Client: What is the target, and where is the site?

Consultant: It is a bacterial integron gene cassette protein. The site consists mostly of beta strands, with some neighbouring loops.

Client: I am starting with a 63-residue minibinder.
The target sequence is: MKLKAIVSVAALTFGLGSVAYAADYFPPERINCKLTQAGKLSCEGFNHQYLIEDVSSANLTRKDEIFYFVSGAAFFTPNMSESTVYFTYKNADLKIVKIKSAATTIRPDFTTGSWQRIQDDLFICNAGYMHCPITNLPGTHG
The starting binder is: GKEYYYMVDVYEVYGKAIIIVQLVEKENGIAKAKGVFRIPKEDLDLFKEVLAYVKELVKYLNQ

This is the structural model for those sequences.
Amino acid sequence: MKLKAIVSVAALTFGLGSVAYAADYFPPERINCKLTQAGKLSCEGFNHQYLIEDVSSANLTRKDEIFYFVSGAAFFTPNMSESTVYFTYKNADLKIVKIKSAATTIRPDFTTGSWQRIQDDLFICNAGYMHCPITNLPGTHG
Amino acid sequence: GKEYYYMVDVYEVYGKAIIIVQLVEKENGIAKAKGVFRIPKEDLDLFKEVLAYVKELVKYLNQ
Repeated sequence: MKLKAIVSVAALTFGLGSVAYAADYFPPERINCKLTQAGKLSCEGFNHQYLIEDVSSANLTRKDEIFYFVSGAAFFTPNMSESTVYFTYKNADLKIVKIKSAATTIRPDFTTGSWQRIQDDLFICNAGYMHCPITNLPGTHG
Repeated sequence: GKEYYYMVDVYEVYGKAIIIVQLVEKENGIAKAKGVFRIPKEDLDLFKEVLAYVKELVKYLNQ
């Protein structure tokens, strides 16, 4: 009885917003990308606090093109403390754009997402953009 | 209904390029990786030999 009451009071004090405030971010279904004058990949359609441009096919133009979500891949350091999450996008001409996590603390959300552990340090998400969330987002509570 | 396809992509991990080859199974609009290999840069010549052998097997089977 007394242990139950103590745990309940402690849980109420520290339990506010625990699971409910764990924010997810879903990669978009579509992004728009182009090469800048400097030849750098520039994309719109996602929050740059969470995801940033990575690489593109050599044939990208300086005009905005629409790219559709293909898959996610997450690589962890050996101690599992840091990760990089990549999302691959493709357009109708099979040009490829990658975006990646903006911080190494960002990782797949294994609770809500359909990430498959393929190797000890590699997780893959092929189930569609709405099944490939990331979490541990910078600037969020929790 | 099951469909199978390969996905091949390149990643830079720990400053090194690697190729990830996935065999993907798609059923009812849901895709799952059924097999994955990691091909580091030093194994590219071996992987090319494997692909060349597969080409020869296809020719043999089509006789």

Consultant: The structures and effects I describe come from a structural model, so they are plausible predictions that no measurement has verified. Each mutant is compared with the working design, meaning the best binder so far.

Client: Can you tell me whether Y14F makes this a weaker binder?

Consultant: Not weaker, just about equivalent in the prediction. The starting binder has no reliable placement on the target. With phenylalanine, this loop position rests against target F76 and T77, but that brings no clear advantage, so we keep the starting sequence.

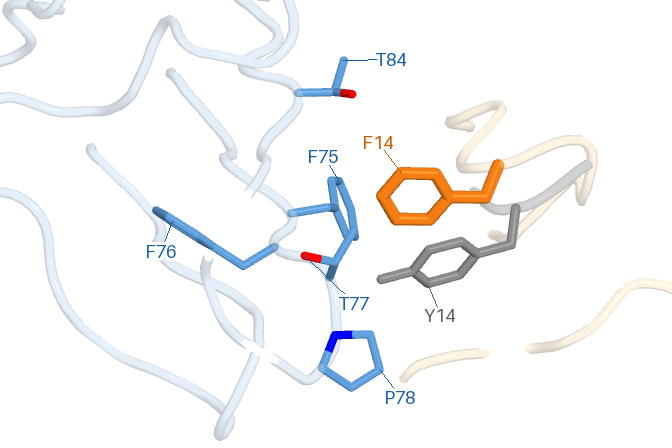
Y14F near target F75, F76 and T77, with the old side chain gray, the new one orange and target residues blue. Only one of the repeated predictions is pictured each time, with dashes for its possible hydrogen bonds; the description keeps to bonds found in a majority of the models.

Client: Would V13P help or hurt the interaction?

Consultant: It is predicted to help. Where the valine version has no dependable pose, the proline settles against target F75. Its ring suits an aromatic face and restricts the backbone, which may hold this binder loop in a useful shape. This becomes the working design.

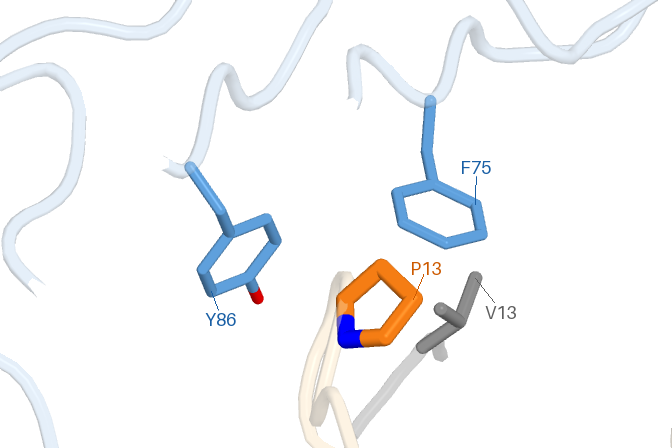
V13P beside target F75 and Y86.

Client: With Q22F, does the binder become less sticky?

Consultant: Yes, less sticky, as modelled. Q22, on the binder's second strand, hydrogen-bonds to target N126. Phenylalanine leans on target I124 but cannot make that bond, and binder D9 and Y11 lose their packing against target K98. The polar amide seems worth more than the ring, and it stays.

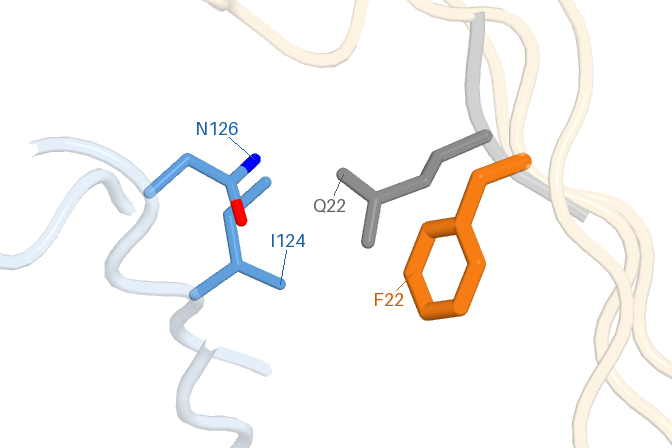
Q22F beside target I124 and N126.

Client: Is the effect of P13L on affinity positive, negative or null?

Consultant: Negative, the model predicts. Leucine keeps the loop's contact with target F75 and adds Y86, but binder Y14 next door loses its hydrogen bond to the F75 backbone and its packing on target T77. Proline probably positions its neighbour, so we retain it.

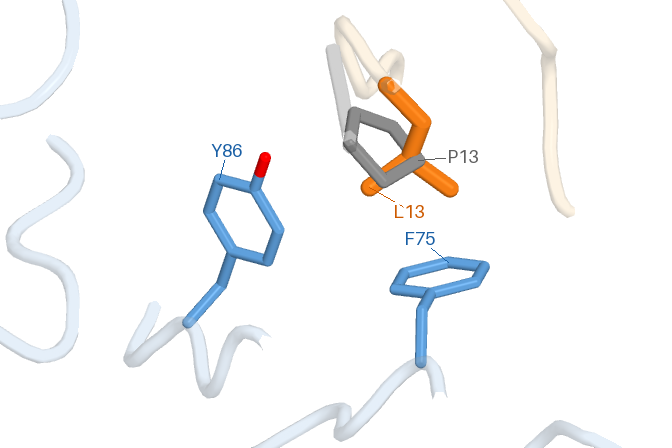
P13L beside target F75 and Y86.

Client: Does R38W weaken binding?

Consultant: Yes, predicted binding is weaker. From the binder's third strand, R38 forms a salt bridge with target D121 and both packs against and hydrogen-bonds to target Q119. Tryptophan has no charge to offer D121, and the mutant cannot be placed reliably. Arginine stays.

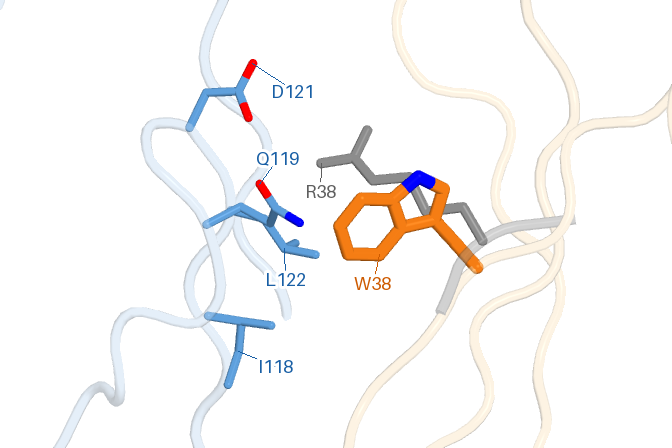
R38W near target I118, Q119 and D121.

Client: Would Y14F help or hurt now that P13 is present?

Consultant: Help, according to the model. Tyrosine hydrogen-bonds to the backbone of target F75, E82 and S83 and packs against T77 and S83. Phenylalanine gives up those bonds but nestles among all four residues and F76, while binder M7 picks up target V70. With the loop shaped by proline, a nonpolar ring apparently fits better. The working design now carries V13P and Y14F.

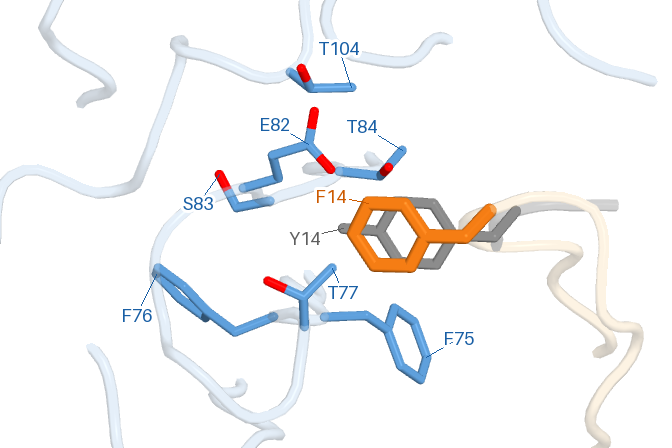
Y14F among target F75, F76, T77, E82 and S83.

Client: Does K32S leave the binder less sticky?

Consultant: No, about equally sticky in the prediction. Lysine on the third strand only grazes target Q116 and N126, and serine does likewise, so there seems little direct contact to lose. We keep K32.

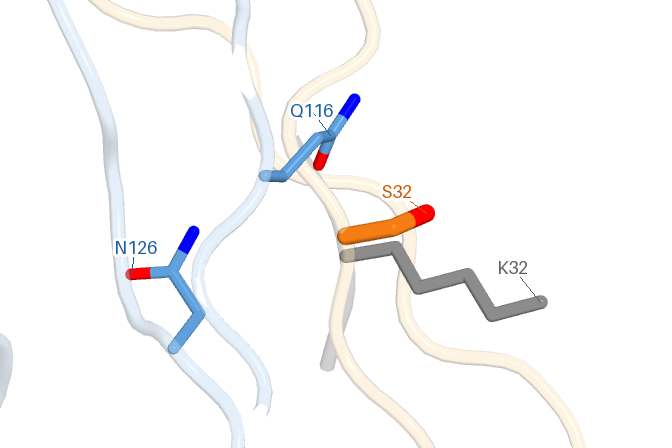
K32S near target Q116 and N126.

Client: Is the effect of I18V positive, negative or null?

Consultant: The computed effect is essentially null. Both side chains reach target F75 from the second strand, so one carbon fewer appears tolerable. Binder I20 and A33 gain contacts with target L122 and I118, respectively, without evident benefit. Isoleucine remains.

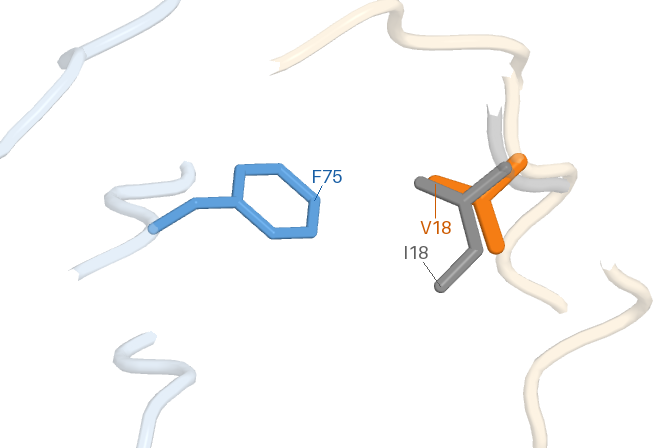
I18V beside target F75.

Client: I wonder whether Q22R makes a weaker binder.

Consultant: Yes, a far weaker one is predicted. Arginine still lies against target I124, but hydrogen-bonds to target S71 instead of N126. Binder A31 also leaves N126, and M7 leaves target V70. Like phenylalanine, arginine forfeits the N126 bond, which suggests that glutamine's size and amide suit this spot. We keep Q22.

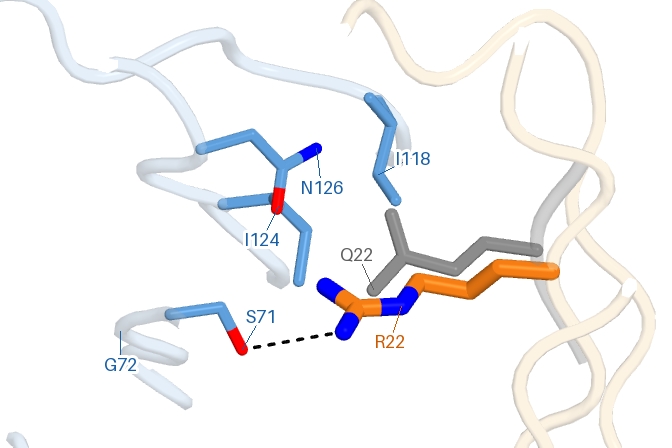
Q22R near target S71, I124 and N126.

Client: Would D9T help or hurt?

Consultant: It is expected to hurt. D9, on the first strand, packs against target K98 and pairs with its positive charge. Neutral threonine hardly reaches that lysine, which plausibly accounts for the loss. Aspartate stays.

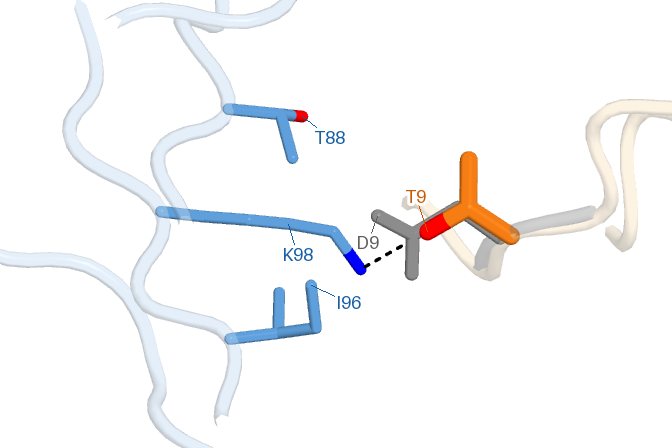
D9T near target T88, I96 and K98.

Client: With F14 in place, does P13L make the binder less sticky?

Consultant: Yes, far less sticky in the model. Leucine touches target F75 just as proline does, but binder F14 loses contact with target F75, F76 and E82. Again the neighbour suffers, supporting the idea that proline organizes the loop. P13 remains.

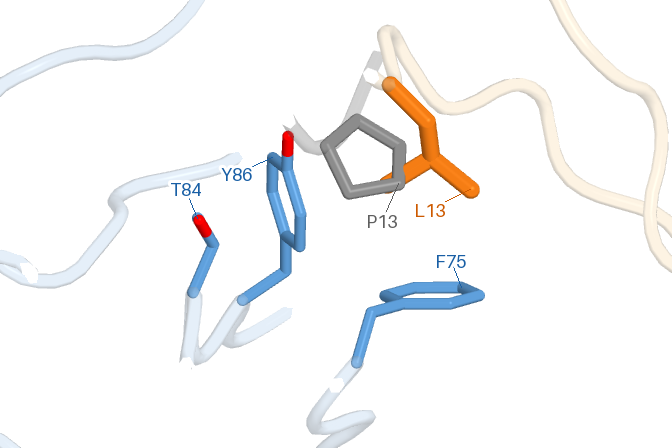
P13L near target F75, T84 and Y86.

Client: Is K32V positive, negative or null for affinity?

Consultant: Negative, by prediction. Lysine's faint contact with target Q116 and N126 gives way to no lasting contact at all. Other contacts shift: binder P13 gains target Y86, for example, while D9 loses K98 and M7 loses V70. Why valine causes this is unclear, and we leave it out.

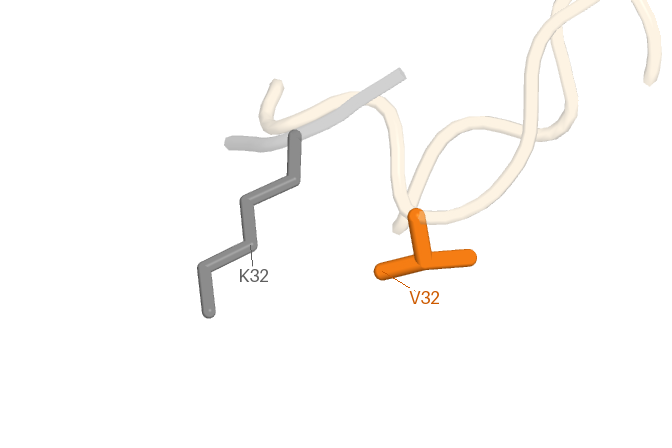
K32V, with the old binder laid onto the new pose and no target residue close enough to draw.

Client: Does K32E make it a weaker binder?

Consultant: Not weaker; far stronger, in fact, as predicted. Glutamate only brushes target Q116 and N126, as lysine does. Binder M7 even loses target V70, and D9 loses its salt bridge to target K98, so that bridge is apparently dispensable here. The charge is reversed, but the contacts do not explain the gain. K32E joins the working design.

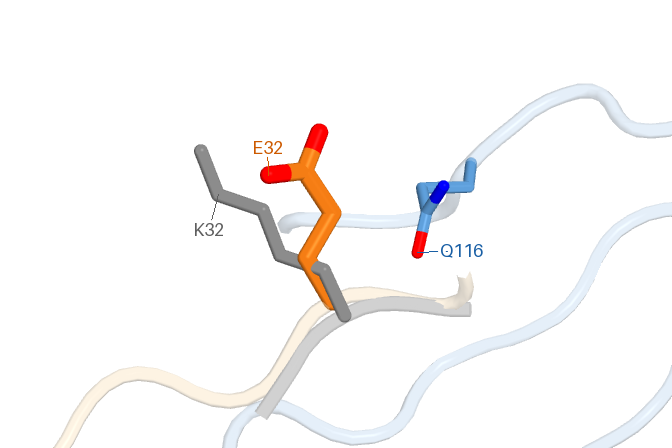
K32E near target Q116.

Client: Would E12D help or hurt the interaction?

Consultant: Hurt, and badly, in the prediction. E12, in the loop just before P13, hydrogen-bonds to target Y86 through its own backbone. With aspartate, the binder has no reliable pose. The charge is unchanged, so perhaps the shorter side chain favors a different loop shape. We keep E12.

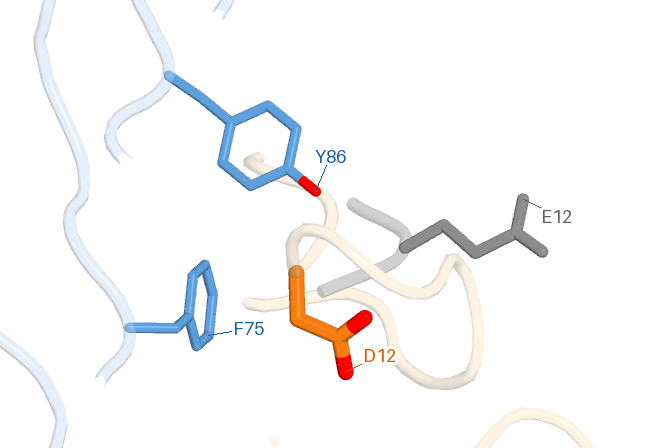
E12D near target F75 and Y86, with the mutant laid onto the earlier design's pose.

Client: With A33T, does the binder become less sticky?

Consultant: Yes, the model makes it much less sticky. A33, on the third strand, uses its backbone to hydrogen-bond to target Q116. Threonine preserves that, touches target I118 and adds a hydrogen bond to N126, but binder V36 loses target I124. The branched side chain may push the strand out of its best fit. Alanine stays.

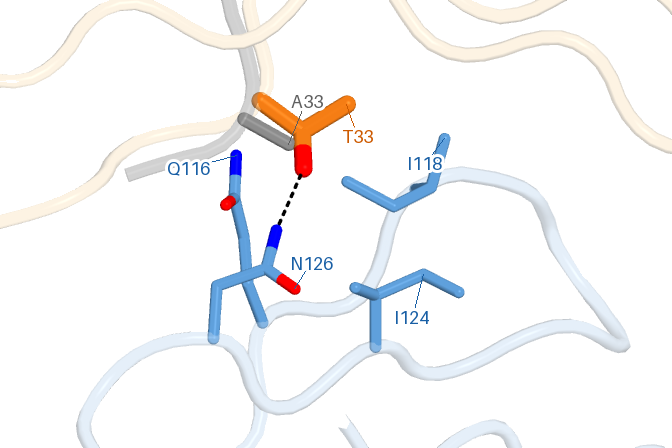
A33T among target Q116, I118, I124 and N126.

Client: Is the effect of E32D positive, negative or null?

Consultant: Strongly negative, as computed. Glutamate merely skims target Q116 and N126, whereas aspartate makes a hydrogen bond to Q116. That bond offers no explanation for the drop, but negative charge alone is evidently not enough here. We retain E32.

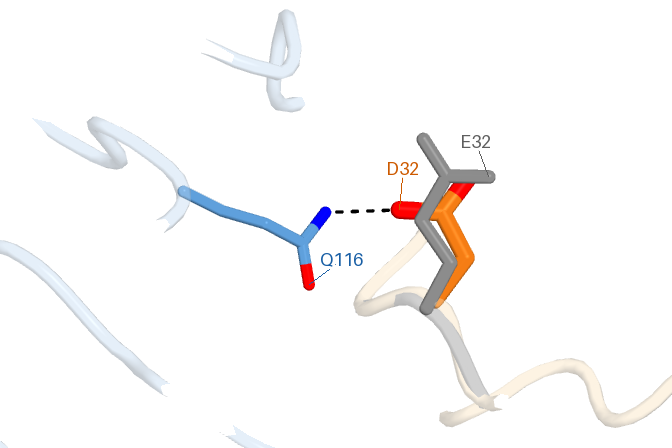
E32D near target Q116, with the old binder laid onto the new pose.

Client: Which design comes out best overall?

Consultant: The one carrying V13P, Y14F and K32E. It is predicted to bind far better than the start, with a confidently modelled interface.
Its sequence is: GKEYYYMVDVYEPFGKAIIIVQLVEKENGIAEAKGVFRIPKEDLDLFKEVLAYVKELVKYLNQ

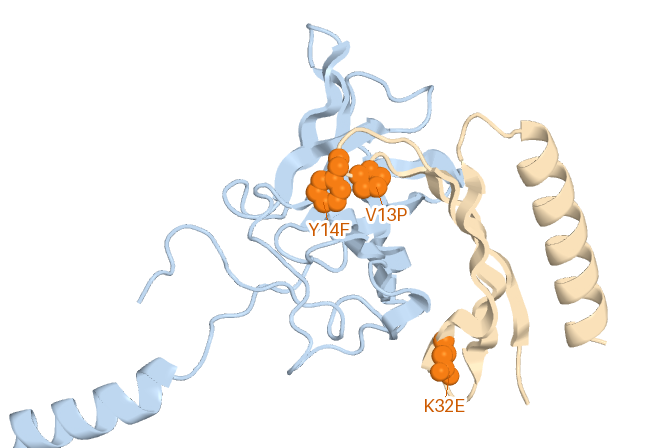
The final complex, with the target pale blue, the binder pale orange and side chains that differ from the start as orange spheres.

Client: What does this target want from a binder?

Consultant: The predictions favor a largely nonpolar cluster around target F75, supplied by binder Y11, P13, F14, I18 and I20, with R38 also packing there. They prefer proline at 13 and, alongside it, phenylalanine at 14, while 18 accepts isoleucine or valine. Binder V36 covers target I118 and I124, and the backbones of binder V10, E12 and A33 hydrogen-bond to target K98, Y86 and Q116, respectively.

Among polar side chains, they favor glutamine at binder position 22 for target N126, arginine at 38 for target Q119 and D121, and aspartate over threonine at 9. Glutamate is preferred at 12 and 32, for reasons the contacts leave open.

They disfavor shortening either glutamate to aspartate, leucine at 13, bulkier residues at 22 or 33, valine at 32 and tryptophan at 38. Above all, they favor preserving the fit of the whole loop and strands, since a side chain that gains contacts can cost its neighbours theirs.